# Tuning a minibinder against cysteine dioxygenase

The surface this binder covers on Trinickia cysteine dioxygenase is made largely of loops and strands, with tryptophans, tyrosines and histidines set among aliphatic and polar side chains. The 68-residue minibinder lays two helices and a long C-terminal tail across it. All structures and binding outcomes here come from computation, and none has been measured.

Target sequence: MTIIETFPTQCSDFAGKIRSLVGLPTDRLLSGLSAALGSVRDKYPLMDDDLPDGAAGGYSRHLLHSDDDGLFSVMLLVWRPGGFSPVHSHWTWCGYVVLDGTLHEDRLHWDVASKQAVVRDRIDRMPGDVVVSSPGLHDIHRLGNARQDIAVSLHVYGVSRDATMTHVNRVLPS

Starting binder: NDEGEEISFDEFLARVRKAKENGEDWEYVLMLLAERVPAEEMTPKSLDRLFKELGIPTDSEQAGYPAA

Predicted structure:
């Protein structure tokens, strides 16, 4: 487990904002999530040399908050240079904000004829940039760190911490 | 037409199942319809039903990548 065993006061307030969104219609939920992520002000303590070793794929997830009723989880993702997700979309709602460094995002569309995802856009996500996702094909992406510095992002997933291993990514051929 | 209107998870599952039974491109049907299901209905419990009925492996069963 990471050295992030406590979360600053702003994380507790943030979790409260997220909790108030759960149960709203999807468009209201995603709007509120985007606003809450955009309001994150302070860097978290794990931006220094004590960052844990990367997991498979060259990035790691560090639990910051798990909702008592299992409705959402908040995680910090640490992306080492060259760490990338697979091409995927999401089964459940989620969102992130970049806190430090730069993340590379491929955005893809599903090509029916070839039955694979094809890159449509390549985007650099800078600190403060927010992305939210509903379930579905239109939010196919691949996220990672194409730079030489560590990148950090804060993520909210609409499931319990344990379900983030099994019920979030829809991995797609590309 | 009513394209884009919300559908319940049960209707979503029924339509994807029917597409698979009919030999249609059910994976495409799945991807088109998933965004029409209210976010609060896309839960681990409802998704377990979908995964079991359609033979969809979980992300940890596919590649072991953490959620991103």
């Amino acid at each position: 487990m990471t050295i992030i065993e406590t979360f600053p006061t702003q994380c507790s307030d943030f979790a409260g904002k997220i909790r108030s969104l759960v149960g709203l219609p999807t468009d209201r939920l995603l709007s509120g999530l985007s606003a809450a992520l955009g309001s994150v002000r302070d860097k978290y303590p794990l931006m220094d040399d004590d960052l844990p070793d990367g997991a498979a794929g060259g990035y790691s997830r560090h639990l910051l908050h798990s909702d008592d009723d299992g409705l959402f989880s908040v995680m910090l993702l640490v992306w080492r240079p060259g760490g990338f997700s697979p091409v995927h979309s999401h089964w459940t709602w989620c969102g992130y904000v970049v806190l430090d460094g730069t993340l590379h995002e491929d955005r893809l569309h599903w090509d029916v004829a070839s039955k694979q995802a094809v890159v449509r856009d390549r985007i650099d996500r800078m600190p403060g940039d927010v992305v939210v996702s509903s379930p579905g094909l239109h939010d196919i992406h691949r996220l990672g760190n194409a730079r030489q510095d560590i990148a950090v992002s804060l993520h909210v997933y609409g499931v319990s911490r344990d379900a983030t291993m099994t019920h979030v990514n829809r991995v797609l051929p590309s | 037409n009513d394209e884009g209107e919300e559908i319940s998870f049960d209707e979503f599952l029924a339509r994807v199942r029917k597409a698979k039974e009919n030999g249609e491109d059910w994976e495409y049907v799945l991807m088109l319809l998933a965004e029409r299901v209210p976010a609060e209905e896309m839960t681990p419990k409802s998704l377990d039903r979908l995964f079991k009925e359609l033979g969809i492996p979980t992300d940890s069963e596919q590649a072991g990548y953490p959620a991103a």

Each round mutates the working design, meaning the best binder so far. Residues belong to the binder unless marked as the target's.

## Round 1: Q62L

Q62, in the tail, rests against target V171. Is the Q62L variant predicted to bind more tightly than the starting design?

Result: No; predicted binding is weaker, and Q62 stays. The variant finds no reliable pose, so contacts cannot explain why leucine, normally a good partner for valine, falls short.

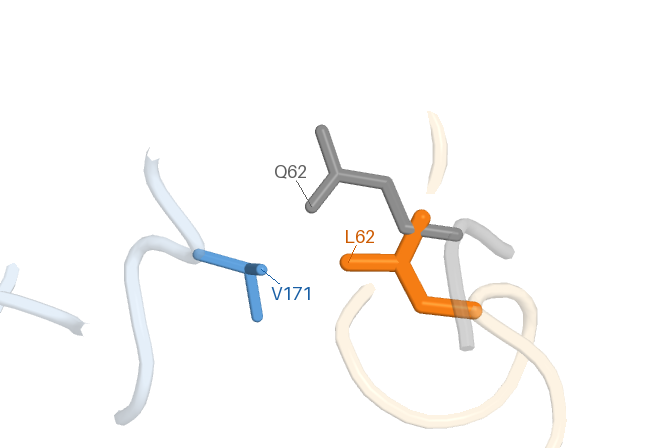
Q62L beside target V171, with the old side chain in gray, the new one in orange and the target residue in blue. Only one of the repeated predictions is pictured each time, with dashes for its possible hydrogen bonds; the discussion ignores those that don't recur across predictions.

## Round 2: L47Q

L47, in helix 3, lies against target W91 and H167. Which word fits the predicted binding of L47Q: stronger or weaker?

Result: Weaker, by a wide margin, so L47 stays. The binder can no longer be placed with confidence. A polar amide is probably a poor substitute for leucine against these rings.

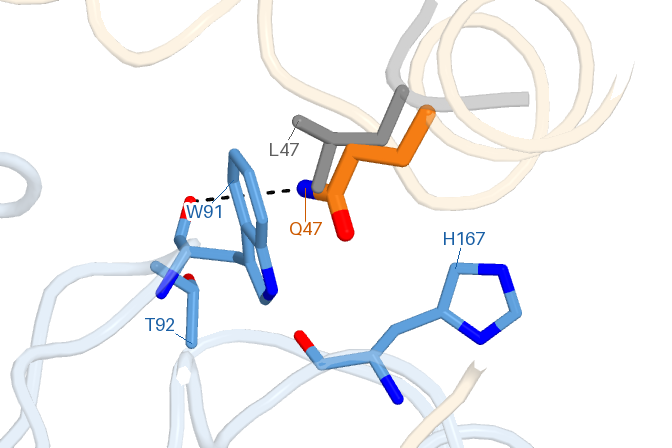
L47Q with target W91, T92 and H167.

## Round 3: A67E

A67, near the tail's tip, touches target Y157, T164 and V168, and its backbone hydrogen-bonds to that tyrosine. After A67E, how well is the binder expected to bind?

Result: Probably less well than before, and A67 is kept. No dependable pose emerges. The space around alanine's methyl group may be too tight for a longer, charged side chain.

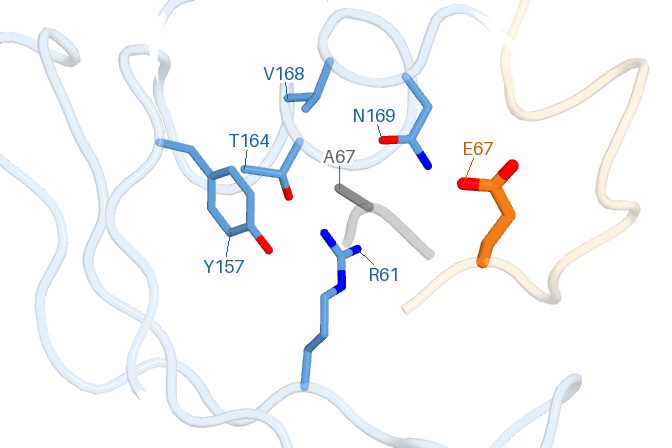
A67E laid onto the earlier pose, near target R61, Y157, T164 and V168.

## Round 4: T58K

T58, early in the tail, contacts target T166. With T58K, is modelled binding tightened or loosened?

Result: Tightened, by the look of it, and T58K joins the working design. K58 still contacts target T166, so no new partner explains the gain. Lysine's long, flexible chain may simply lie against it more comfortably.

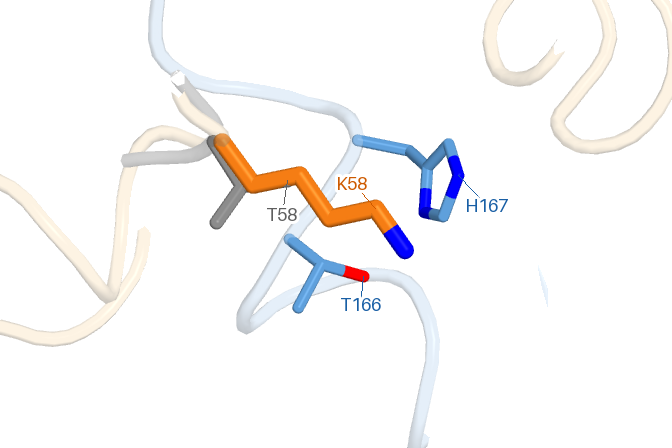
T58K with target T166 and H167.

## Round 5: L30Q + A34I + P38H + P66V

In helix 2, L30 leans on target W91 and A34 grazes target P135 and G136. Loop residue P38 brushes target T26. In the tail, P66 meets target Y59 and R61, with backbone hydrogen bonds to target Y59 and N169. Is L30Q + A34I + P38H + P66V predicted to bind more tightly than the working design?

Result: No; predicted binding is far weaker, and the set is dropped. The pose is uncertain. Losing a nonpolar leucine or a stiffening proline could be costly, but no single mutation can be blamed.

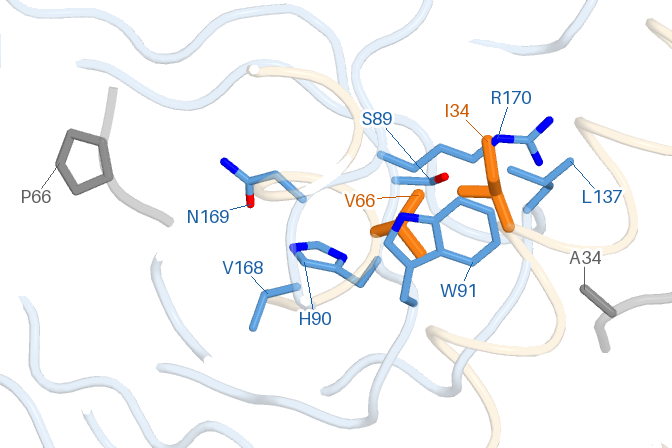
P66V and A34I laid onto the earlier pose, with target residues including W91, L137 and N169.

## Round 6: D59Y

Tail residue D59 touches target T166 and N169 and hydrogen-bonds to the backbone of target V168 and N169. Is computed binding stronger or weaker with D59Y?

Result: Much weaker, so the mutation is set aside. The variant has no convincing pose. A bulky, rigid ring may not fit so close to the target's backbone.

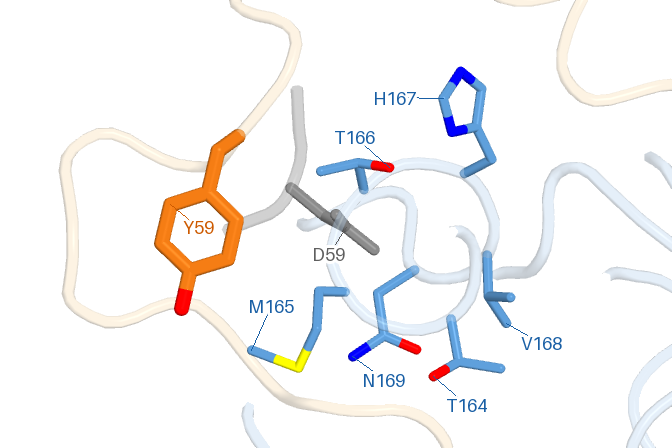
D59Y laid onto the earlier pose, beside target T164 through N169.

## Round 7: A67L

In the working design, A67 nestles among target Y157, T164 and V168. After A67L, how well is the binder expected to bind?

Result: Probably far less well, and A67 remains. L67 meets target Y59 instead. Elsewhere, Y28 trades target V112 for K115 and E35 gains contacts, while P44 loses target H167 and I56 loses target W91. Since both glutamate and leucine fare poorly, size seems a likelier problem than charge alone.

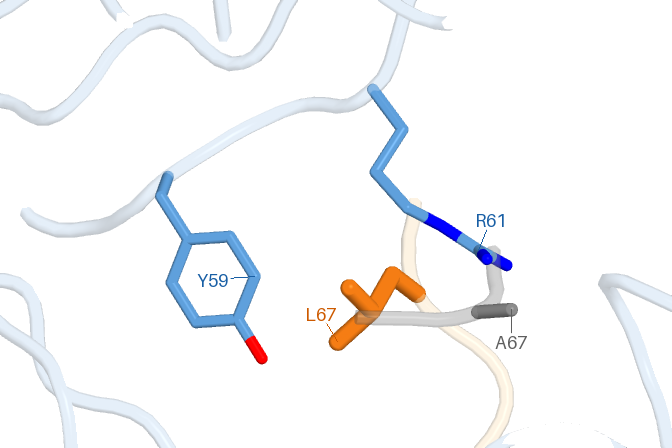
A67L near target Y59 and R61, with the old binder laid onto the new pose.

## Round 8: E40Q + Y65W + P66I + A67W

Loop residue E40 just reaches target L24. In the tail, Y65 rests on target P86, P66 engages target Y59, R61 and N169, and A67 contacts target Y157, T164 and V168. With E40Q + Y65W + P66I + A67W, is predicted binding tightened or loosened?

Result: Greatly loosened, it appears, and none is kept. No trustworthy pose is found. Three enlarged neighbours may crowd the tail's site, though their effects cannot be separated.

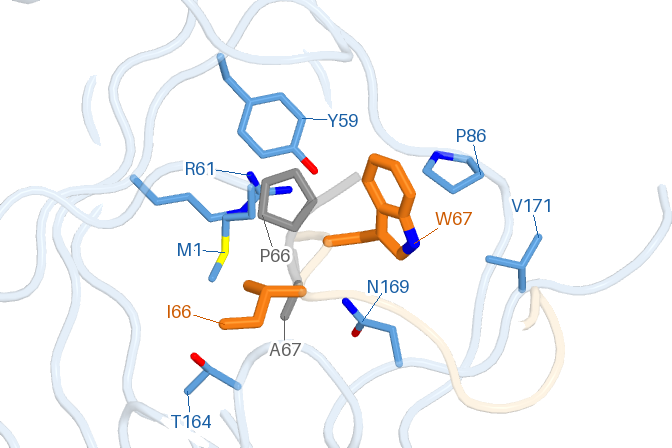
A67W and P66I with target residues including Y59, R61, P86 and N169.

## Round 9: S60M

S60, in the tail, shares a backbone-to-backbone hydrogen bond with target M165. Is the S60M variant predicted to bind more tightly?

Result: No; computed binding is far weaker, and S60 stays. The binder's placement becomes doubtful. Methionine has the same backbone groups, so perhaps serine's small, polar side chain supports the loop shape that the bond requires.

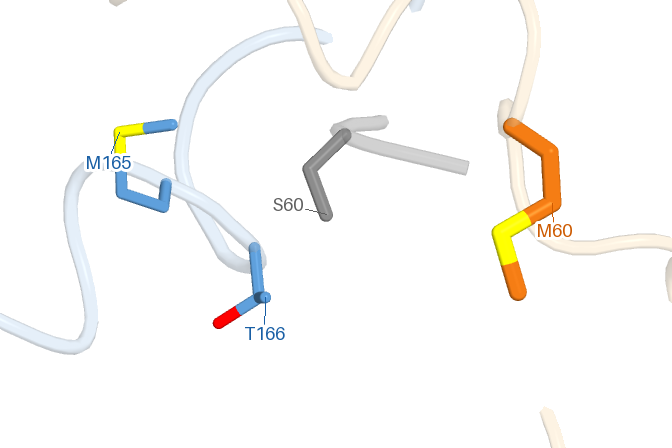
S60M laid onto the earlier pose, beside target M165 and T166.

## Round 10: A34I

A34, in helix 2, makes only glancing contact with target P135 and G136. Which describes the predicted binding of A34I alone: stronger or weaker?

Result: Stronger, and A34I is carried forward. I34 presses against target W91 and P135. Y28 gains target L137, although E35 stops packing against target H138 and M42 against target P135. Isoleucine probably fills a nonpolar gap, a benefit hidden by its companions in round 5.

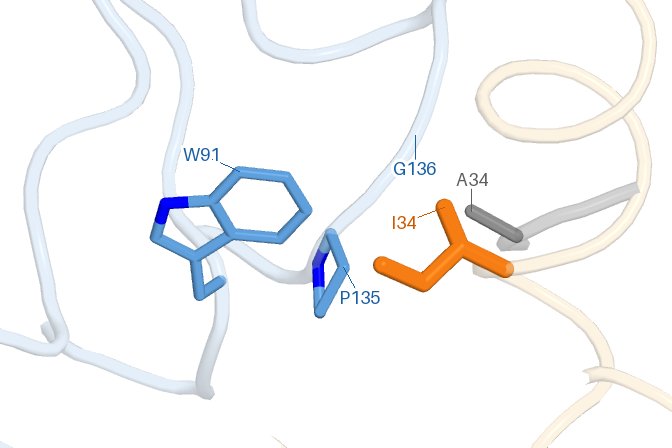
A34I with target W91, P135 and G136.

## Round 11: Q62R

Q62 still lies against target V171. After Q62R, how well is the binder expected to bind?

Result: Probably much less well, so Q62 is retained. R62 finds no lasting partner, D59 loses target T166 and its hydrogen bond to target N169, and Y28 loses target L137. With leucine also unfavorable, glutamine's neutral, polar character may suit this stretch of tail.

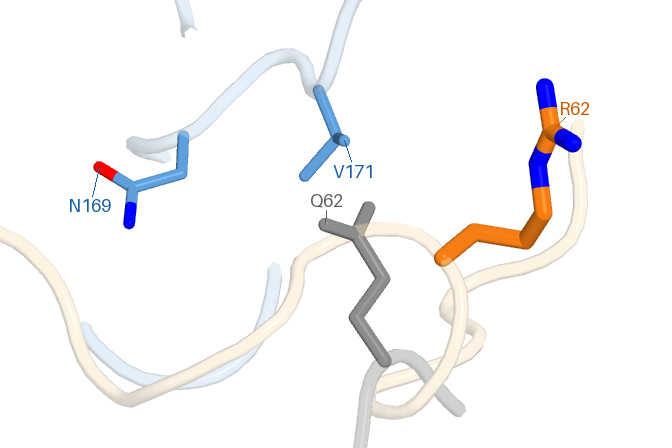
Q62R with target N169 and V171.

## Round 12: A67E

With K58 and I34 in place, A67 touches target Y157 and V168, its backbone hydrogen-bonded to the tyrosine. In this setting, does A67E tighten or loosen modelled binding?

Result: It loosens it sharply, and alanine stays. The pose shifts, leaving E67 only brushing target R61. E35 and E40 gain contacts, but Y28 loses target V112 and L137, and P44 loses target H167. Again, the site seems unable to house a larger residue.

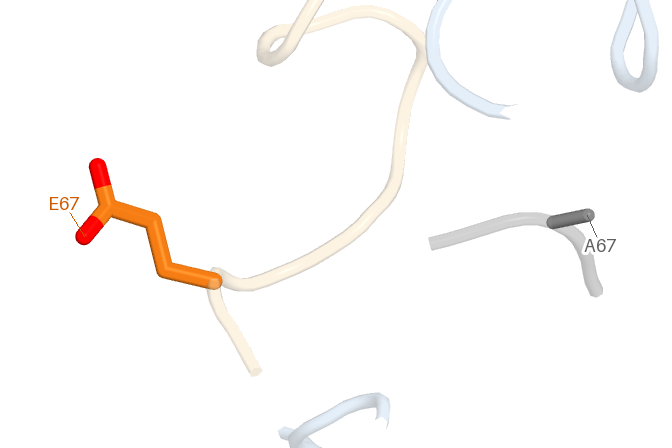
A67E, with the old binder laid onto the new pose.

## Round 13: E27D + E35P + G55D + D59L

In helix 2, E27 now scarcely reaches target R170, and E35 hydrogen-bonds to target H138. Loop residue G55 has no regular target partner. D59 contacts target M165, T166 and N169, hydrogen-bonding to the backbone of the last two. Is E27D + E35P + G55D + D59L predicted to bind more tightly?

Result: Yes, it is predicted to bind more tightly, and all four enter the working design. D27 forms a salt bridge with target R170, P35 rests on target G136, and D55 makes no consistent contact. L59 only skims the target, and L30 loses target W91. The charge pairing may help offset the lost hydrogen bonds, but no one mutation can take the credit.

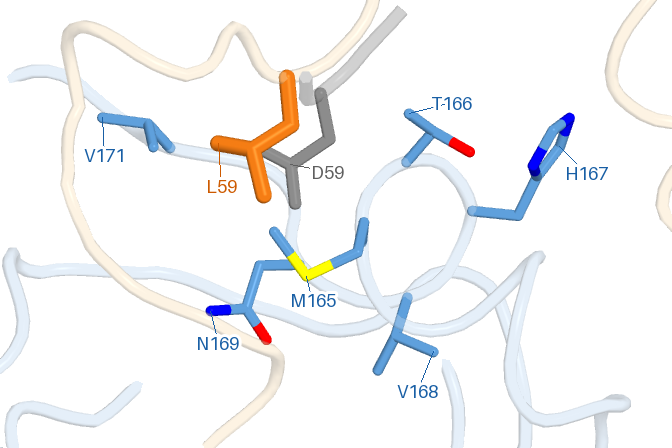
D59L with target M165 through N169 and V171.

## Round 14: L50W

L50, in helix 3, sits against target W91. Is predicted binding stronger or weaker with L50W?

Result: Far weaker, and L50 stays. W50 still meets target W91, but other contacts rearrange: M31 trades target W110 for G136, L32 loses target L137, and P35 loses target G136, while P44 and F51 gain partners. The large indole probably nudges the helices out of their earlier fit.

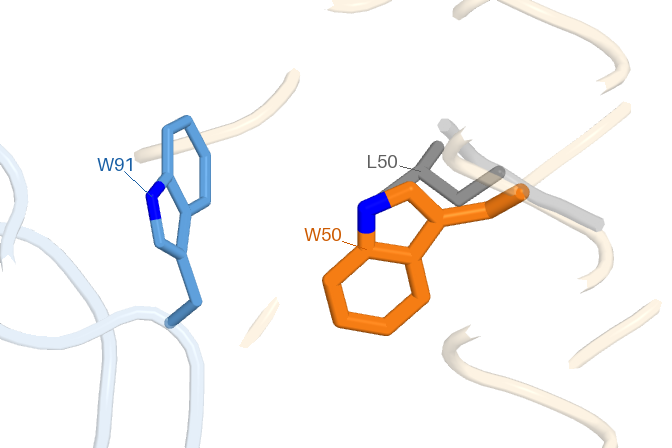
L50W beside target W91, with the old binder laid onto the new pose.

## Round 15: I56L

I56, in the loop after helix 3, also contacts target W91. After I56L, how well is the binder expected to bind?

Result: Probably far less well, so I56 is kept. L56 retains the contact, and D25, L30 and M31 gain new ones, but Y28 loses target W110 and L137, and L32 loses target L137. The two side chains are isomers, suggesting that their branching affects how the whole binder seats.

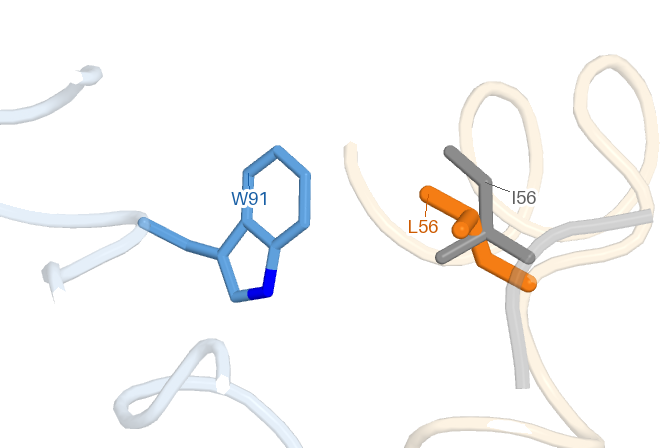
I56L beside target W91.

## Round 16: K58T

K58 lies along target T166. With K58T, which restores the starting residue, is computed binding tightened or loosened?

Result: Loosened, by the look of it, and K58 stays. T58 hardly reaches target T166, and P35 loses target G136. This agrees with round 4 and suggests that lysine's reach is useful.

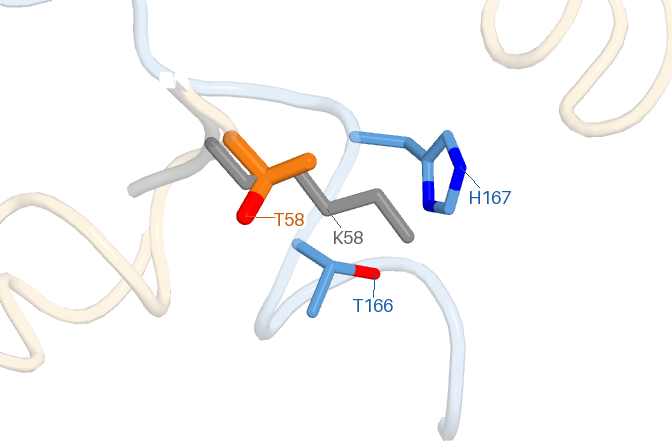
K58T with target T166 and H167.

## The resulting design

The best design comes from round 13 and carries E27D + A34I + E35P + G55D + T58K + D59L. Its predicted binding is far better than the starting binder's, and its interface is modelled with confidence.

Final sequence: NDEGEEISFDEFLARVRKAKENGEDWDYVLMLLIPRVPAEEMTPKSLDRLFKELDIPKLSEQAGYPAA

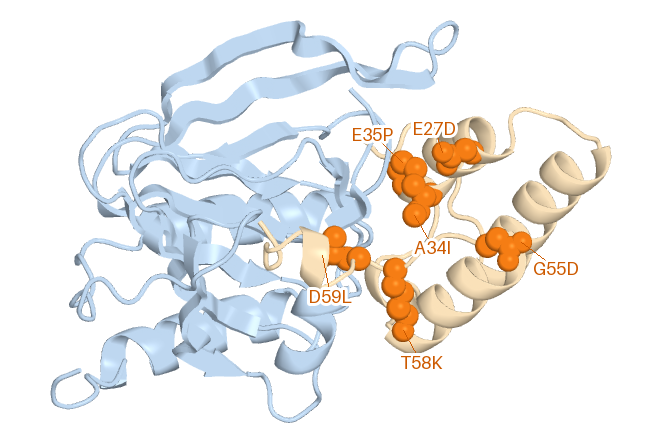
The final complex, with the target in pale blue, the binder in pale orange and the side chains that differ from the start as orange spheres.

## What this target wants

The predictions favor a closely fitted nonpolar cluster around target W91, formed by I34, L47, L50, F51 and I56. Isoleucine is preferred to alanine at 34 and to leucine at 56, while leucine beats polar glutamine at 47 and bulky tryptophan at 50. Nearby, P44 and D48 engage target H167.

Along helix 2, the favored design covers target W110, V112 and L137 with aromatic Y28 and nonpolar M31 and L32, and pairs acidic D27 with target R170. D27, P35, D55 and L59 are supported only as a group.

In the tail, the predictions favor long lysine at 58, small serine at 60 and neutral glutamine at 62, although the last two are not among the final design's main contacts. Y65 and P66 lie against target Y59, and position 67 does best as a small alanine beside target Y157 and V168. The models argue against tyrosine at 59, extra bulk at the tail's tip, and assuming that any swap around target W91 is harmless.